The binder in this tutorial covers a surface of strands and flanking loops on a DUF5776 domain-containing protein from Levilactobacillus brevis. It is an 86-residue minibinder whose C-terminal strand pairs with the target's backbone while its helices and loops rest alongside. Every structure and binding effect described here, however plausible, is computed rather than measured.

Target sequence: MYRDVQFTKQNRRHWYQRQPQTKRPQFVVTGYARTKAGTLRYQIHDVNHHSATDGQRGYITANSKFVMPTYYQTAPKRIKVISPHGVNAYRQINLTQKKRHYRVGTTITVKAIKSYHLTTRLVLSNGTYVTANKILVAKK

Starting binder: MEREEAELRRIFRRVRRELPDAPPSDFASALREELSASGSPRLQALASVEVVVPDDMSPDEIFRRLLRIYEASPGGRILAIVQLRN

Co-folded model of the target and the binder:
């Protein structure tokens, strides 16, 4: 994360270490910026709990080799629950009205995917909704 | 203080009072339910952002993270939610 759109050692706030999937850093994108050369940057707010940069603002690369959407954009056929706390299936797309809990390690068959605001929801065969967050569930 | 921020804080205080001993994930889920049921599109959008809640995360820490996301999106503008690949 950097203080400016031009990435230099002088304006570097933090270098994020390589992490397992369940601990990969996540960011809220609040804006776009371009360097003089036209390279796109994400203007971000760091929301990583317990990180040294939690709550800080800055810039990160927008290069898809290094950054990806937090939520699945296409429906995987099956997912595995990777969250140690499990995940719930809900009757509503806004993840309310809990119907069932799935423990870590459970494999779930996915019927469809739907957009909901800036996120997506996985739809199960019984019409319930599960998170599509890549740190909570993994494509099998 | 904005009306929507005041409503967010009111919802937090109510859920904390009603669920003083809930596990962090249950607290966060209850908070999400109340925000989703609010009449505010901004609070409904905030509720849509799911955050991993570790077992050691207190209600105050859960709320602080939500408040920072709320503050990062003046006028309700969150453009994307991204993570690092490596």
């Amino acid at each position: 994360m950097y203080r400016d759109v031009q990435f230099t050692k002088q304006n570097r706030r933090h270098w994020y270490q390589r992490q397992p999937q369940t601990k990969r850093p996540q960011f809220v994108v609040t804006g776009y910026a371009r360097t003089k050369a036209g390279t796109l940057r994400y203007q971000i707010h760091d929301v990583n709990h317990h990180s040294a940069t939690d709550g800080q603002r800055g810039y990160i690369t927008a290069n898809s080799k290094f950054v990806m959407p937090t939520y699945y954009q296409t429906a995987p056929k099956r997912i595995k629950v990777i969250s140690p706390h499990g995940v719930n299936a809900y009757r509503q797309i806004n993840l309310t009205q809990k119907k069932r809990h799935y423990r870590v390690g459970t494999t779930i068959t996915v019927k469809a995917i739907k957009s909901y605001h800036l996120t997506t929801r996985l739809v199960l065969s019984n019409g319930t909704y599960v998170t599509a967050n890549k740190i909570l569930v993994a494509k099998k | 203080m904005e009306r929507e921020e005041a409503e967010l804080r009111r919802i937090f205080r109510r859920v904390r009072r009603e669920l003083p001993d809930a596990p962090p994930s249950d607290f966060a889920s209850a908070l999400r339910e109340e925000l989703s049921a609010s009449g505010s599109p901004r609070l409904q959008a905030l509720a849509s952002v799911e955050v991993v809640v570790p077992d050691d995360m207190s209600p105050d820490e859960i709320f602080r993270r939500l408040l920072r996301i709320y503050e990062a999106s003046p006028g309700g503008r969150i453009l994307a939610i991204v993570q690092l690949r490596n």

Substitutions always refer to the binder, and each trial is compared with the current lead, which at first is the starting design.

The first trial is Leu84→Ile + Arg85→Glu. At the end of the binder's strand, Leu84 packs against the target's Tyr16, Pro25 and Phe27, while Arg85 lies along target residues 64 to 68. Is this variant likely to gain or lose affinity? Likely neither, so the lead stays. Ile84 keeps the same partners, and Glu85 gives up several contacts but forms a salt bridge with the target's Arg24, perhaps an even trade.

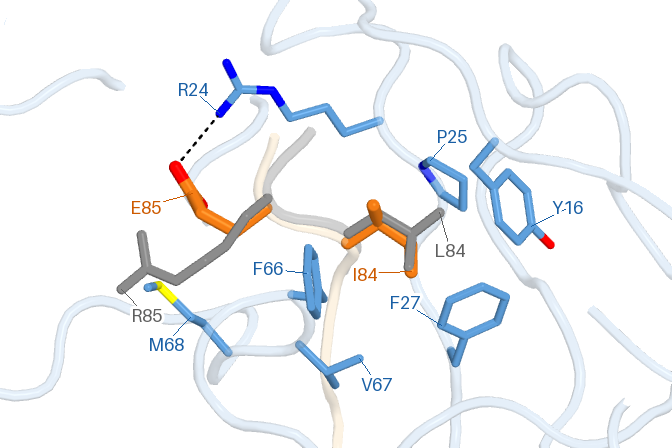
Leu84→Ile + Arg85→Glu near the target's Tyr16, Arg24 and Phe27, with old side chains gray, new ones orange and target residues blue. Throughout, dashed lines are the polar contacts of just the one model drawn; the description keeps to bonds found in a majority of the models.

Ser36, in the binder's second helix, touches the target's Asn94, and Ala80 in the strand pairs with its Val29. Would you expect Ser36→Asp + Ala80→Asn to help the binder engage? Yes, it should help, and both substitutions enter the lead. Asp36 hydrogen-bonds to the target's Asn94 and Tyr116, while Asn80 keeps alanine's contacts. The carboxylate is the more visible explanation, though neither change is tried alone.

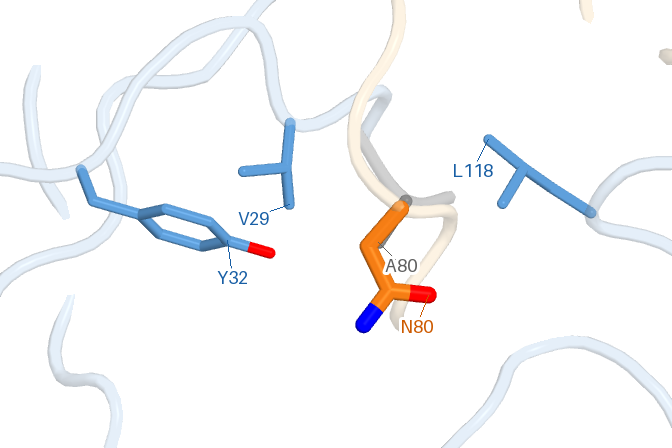
Ala80→Asn beside the target's Val29, Tyr32 and Leu118.

Gln83 in the strand hydrogen-bonds to the target's Gln26 and packs against Met68, Thr70 and Lys134. What is your verdict on Gln83→Ile: tighter, looser or the same? Looser, by prediction. Isoleucine adds packing against the target's Pro25 and Ile135 but cannot hydrogen-bond to Gln26, which suggests that the polar contact is worth more.

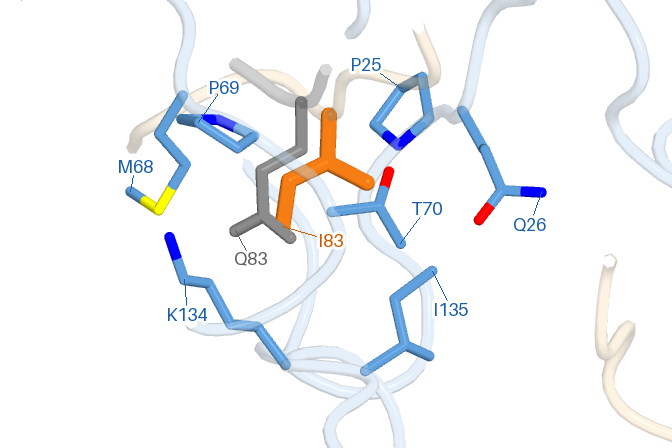
Gln83→Ile among the target's Pro25, Gln26, Met68 and Ile135.

The binder's loop residue Val49 only grazes the target, whereas Ile81 in the strand packs against its Thr70, Tyr71 and Leu118. What happens to binding with Val49→Gly + Ile81→Gln? It is predicted to weaken. Gln81 keeps the backbone pairing but packs only against Tyr71. Lost hydrophobic contact may be responsible, and glycine could also loosen the loop.

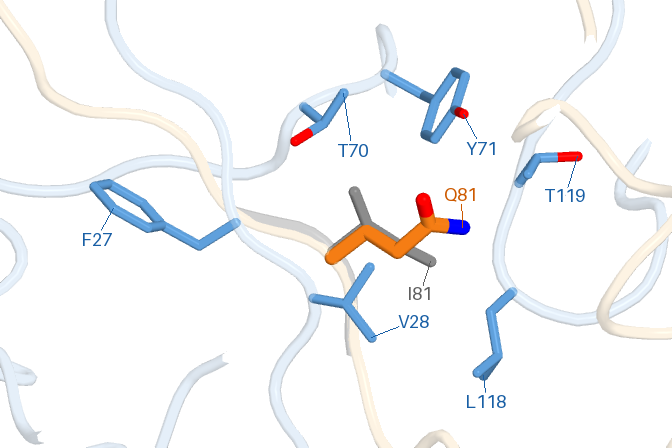
Ile81→Gln near the target's Thr70, Tyr71 and Leu118.

The binder's loop residue Glu50 hydrogen-bonds to the target's Tyr71 and Thr131 and forms a salt bridge with Arg121, while Asn80 rests against Val29. What is the binding outcome of Glu50→Asp + Asn80→Ile? No meaningful shift is predicted, and the lead stays. Asp50 loses the salt bridge but adds hydrogen bonds, including to the target's Asn133, and Ile80 reaches its Tyr42. The changes may each be neutral, or they may cancel.

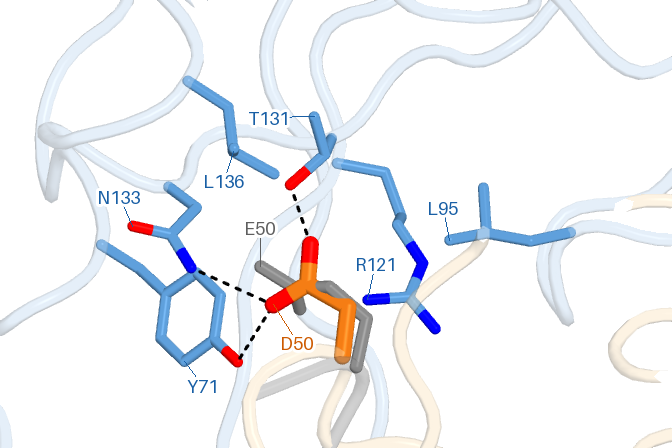
Glu50→Asp near the target's Tyr71, Arg121, Thr131 and Asn133.

The lead therefore still has Glu50 among those polar partners. Does the Glu50→Phe variant lose affinity? Yes, a loss is predicted. Phenylalanine makes no lasting contact with the target, probably because its ring cannot replace the carboxylate's hydrogen bonds.

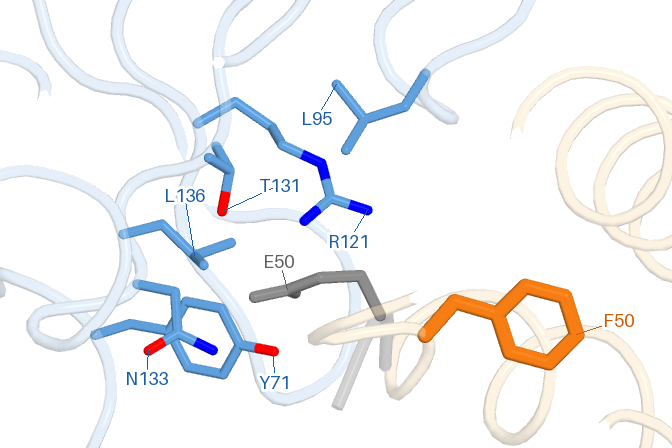
Glu50→Phe near the target's Tyr71, Arg121 and Thr131.

Next comes Glu50→Asp alone, again replacing the glutamate that touches the target's Tyr71, Arg121 and Thr131. Is a gain or a loss of affinity more likely? A gain is likely, and Asp50 joins the lead. It hydrogen-bonds to Tyr71, Thr131 and Asn133, and its backbone also bonds to Tyr71. The shorter side chain seems to fit this polar site well enough to outweigh the lost salt bridge. In hindsight, Ile80 probably offset that benefit in the earlier pair.

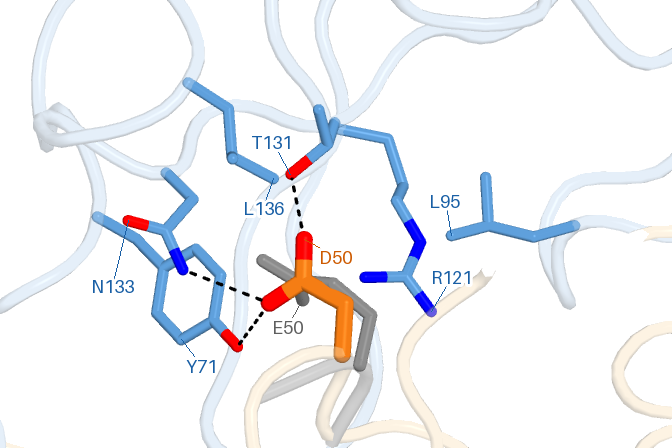
Glu50→Asp with the target's Tyr71, Thr131 and Asn133.

Back in the strand, Leu79 lies across the target's Val29, Thr30, Gly31 and Tyr32, and Ile81 against its Thr70, Tyr71 and Leu118. Would you expect Leu79→Lys + Ile81→Ser to help? No, it should hinder engagement greatly. Lys79 loses Thr30 and Gly31, and Ser81 trades its packing for new hydrogen bonds. Both retain their backbone pairing, so pairing alone appears insufficient without hydrophobic side chains to support it.

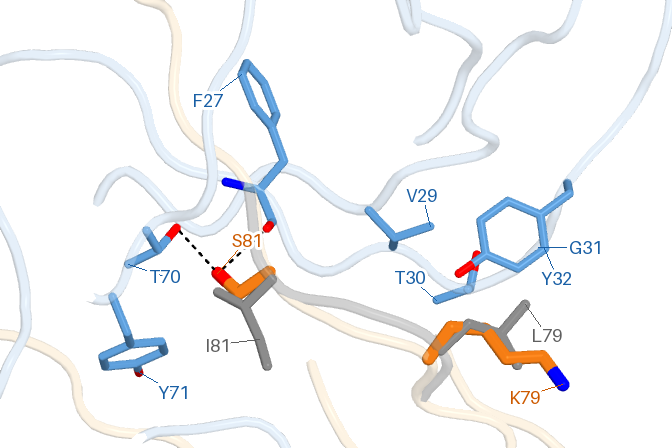
Leu79→Lys + Ile81→Ser along the target's Val29, Tyr32, Thr70 and Tyr71.

Arg42, in the binder's third helix, has no persistent contact with the target. Does Arg42→Leu make binding tighter, looser or the same? The same, in the model, so arginine stays. Leucine makes no steady contact either, which probably explains why removing the charge matters little.

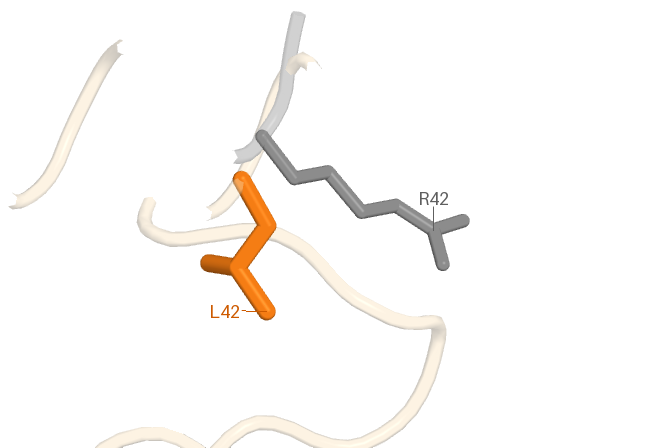
Arg42→Leu, with no target residue close enough to be drawn.

The binder's Val49 only brushes the target's Tyr71 and Thr119. What happens if we go with Val49→Ile? Predicted binding is roughly unchanged, and valine remains. Isoleucine brushes the same residues, so its extra carbon seems to find nothing to fill.

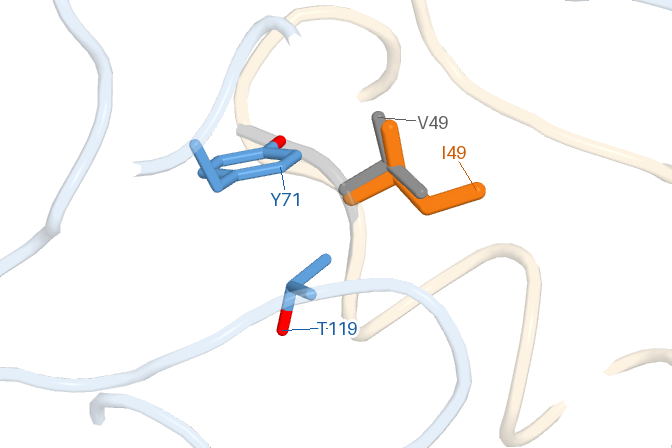
Val49→Ile near the target's Tyr71 and Thr119.

Ala72, in the binder's fourth helix, touches the target's Arg57, and Leu79 covers its stretch from Val29 to Tyr32. What is the outcome of Ala72→Glu + Leu79→Asn? A large reduction in predicted binding. Glu72 forms a salt bridge with Arg57, but Asn79 packs only against Tyr32. Losing leucine's packing is the likelier cause, as in the lysine variant, though neither trial isolates it.

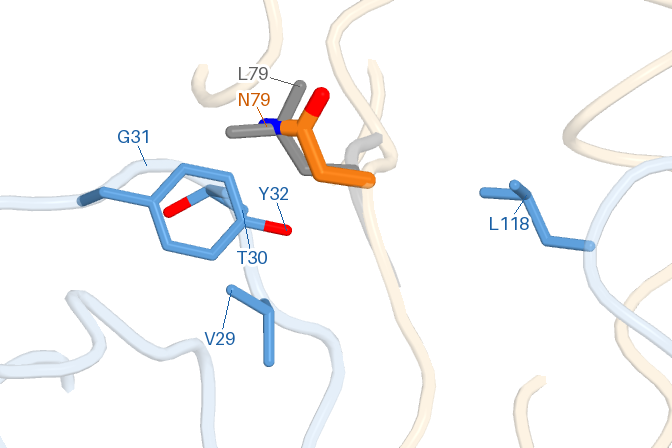
Leu79→Asn beside the target's Val29, Thr30, Gly31 and Tyr32.

Phe12, in the binder's first helix, makes no regular contact with the target. Does the Phe12→Tyr variant lose affinity? No, affinity is expected to hold, and the lead is unchanged. Tyrosine also stays clear of the target, so its hydroxyl presumably adds nothing to the interface.

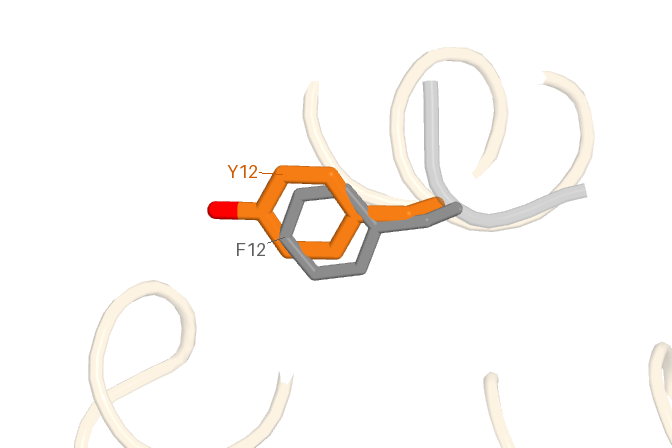
Phe12→Tyr, with no target residue near enough to appear.

Ala47, in the binder's third helix, likewise lacks a steady target partner. Is Ala47→Gly likely to gain or lose affinity? Likely neither, and alanine is kept. Glycine gains no contact, and although it often destabilizes helices, any such cost is not evident here.

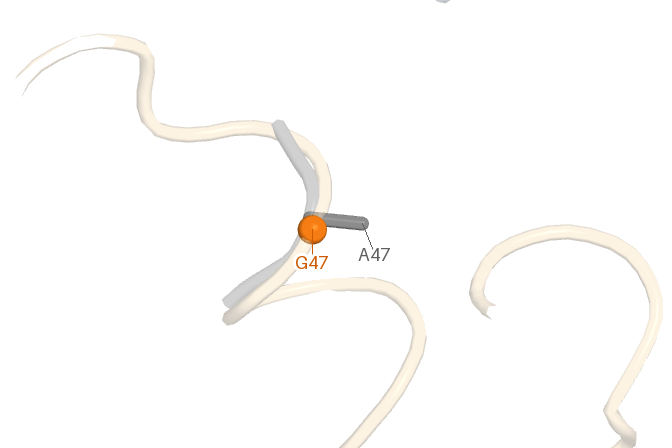
Ala47→Gly, with no target residue within drawing distance.

Just before the strand, the binder's Ile78 packs against the target's Val28 and Leu118, while Asn80 sits against Val29. Would you expect Ile78→Phe + Asn80→Met to help? No, it should hinder engagement considerably. Phe78 keeps the same partners and Met80 adds the target's Tyr32 and Tyr42, so the local contacts do not explain the loss. The extra bulk may shift the binder, since its Val51, Asp56 and Met57 all lose packing.

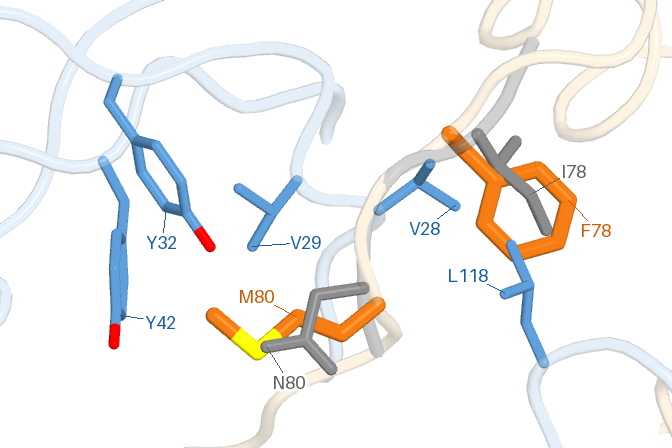
Ile78→Phe + Asn80→Met around the target's Val28, Tyr32, Tyr42 and Leu118.

Ser29, in the binder's second helix, skims the target near Tyr90 and Thr96. Ser48, in the third, packs against the target's Tyr116 and His117 and bonds through its backbone to Arg121. What is your verdict on Ser29→Met + Ser48→Gln? Much looser, by prediction. Met29 gains packing on Tyr90 and Thr96, but Gln48 abandons serine's partners for Leu118, and the binder's nearby Asp50 loses some of its contacts. A small residue may be needed at 48 to seat this region, although methionine could share the blame.

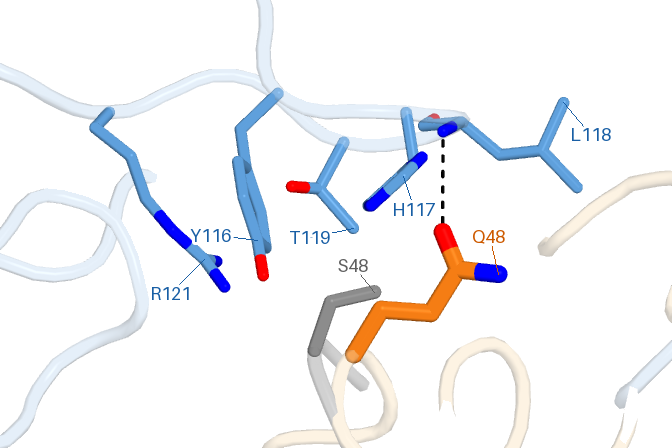
Ser48→Gln near the target's Tyr116, His117, Leu118 and Arg121.

The binder's Asp50 bonds to the target's Tyr71, Thr131 and Asn133, and Leu84 nestles against its Tyr16, Pro25 and Phe27. What happens with Asp50→Glu + Leu84→Glu? Predicted binding gets far weaker. Glu50 loses Asn133 and its side-chain bond to Tyr71, undoing an earlier gain. Glu84 loses Phe27 and places a charge in a hydrophobic patch that accepted isoleucine, so both substitutions probably contribute.

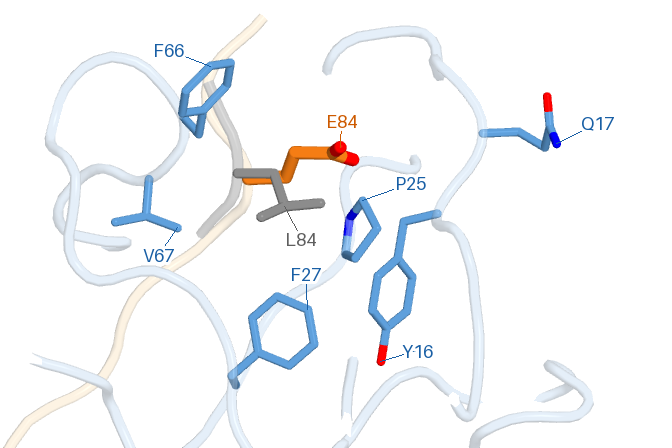
Leu84→Glu against the target's Tyr16, Pro25 and Phe27.

Ser25, in the binder's second helix, lies just at the edge of the target's Asn88 and Lys98, and Ala45, in the third, grazes its His117. What is the outcome of Ser25→Asp + Ala45→Glu? A predicted improvement, and both are carried forward. Asp25 hydrogen-bonds to Asn88 and forms a salt bridge with Lys98, while Glu45 remains on the fringe. The contacts point to Asp25, though the pair is never separated.

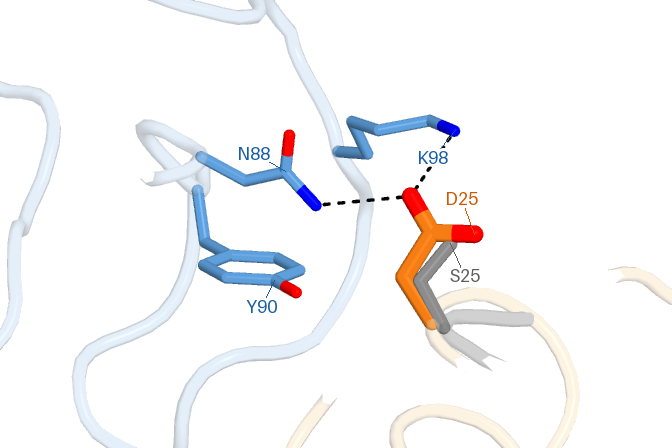
Ser25→Asp near the target's Asn88, Tyr90 and Lys98.

That design is the best overall, carrying Ser25→Asp + Ser36→Asp + Ala45→Glu + Glu50→Asp + Ala80→Asn. It is predicted to bind far better than the starting design, with a confidently modelled interface.

Final binder: MEREEAELRRIFRRVRRELPDAPPDDFASALREELDASGSPRLQELASVDVVVPDDMSPDEIFRRLLRIYEASPGGRILNIVQLRN

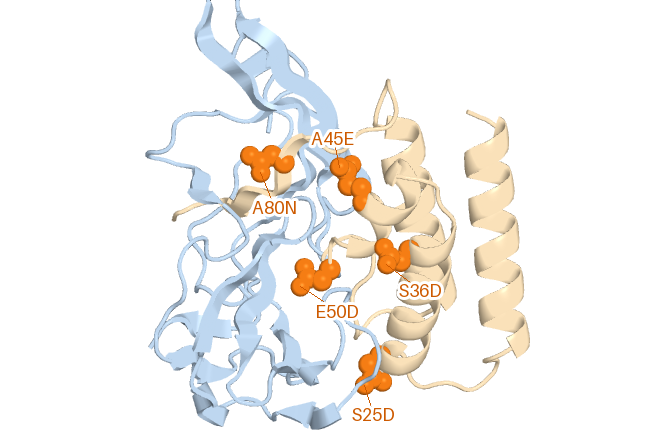
The whole final complex, with the target pale blue, the binder pale orange and side chains that differ from the start shown as orange spheres.

For this target, the predictions favor a binder strand, residues 79 to 84, that pairs with the target's backbone and supports that pairing with hydrophobic side chains: leucine at 79, isoleucine at 81, the untested valine at 82, and leucine or isoleucine at 84. Position 83 prefers glutamine, which can hydrogen-bond to the target's Gln26. Around the strand, the predictions favor short carboxylates facing polar partners: Asp50 toward the target's Tyr71, Thr131 and Asn133, and probably Asp36 toward Asn94 and Tyr116 and Asp25 toward Asn88 and Lys98.

They argue against hydrophobic replacements at 50 or 83 and, on the evidence of paired substitutions, against polar residues at 79, 81 or 84 and extra bulk around 48, 78 and 80. The changes tried at 12, 42 and 47, and isoleucine at 49, offer little because these positions scarcely meet the target, if at all.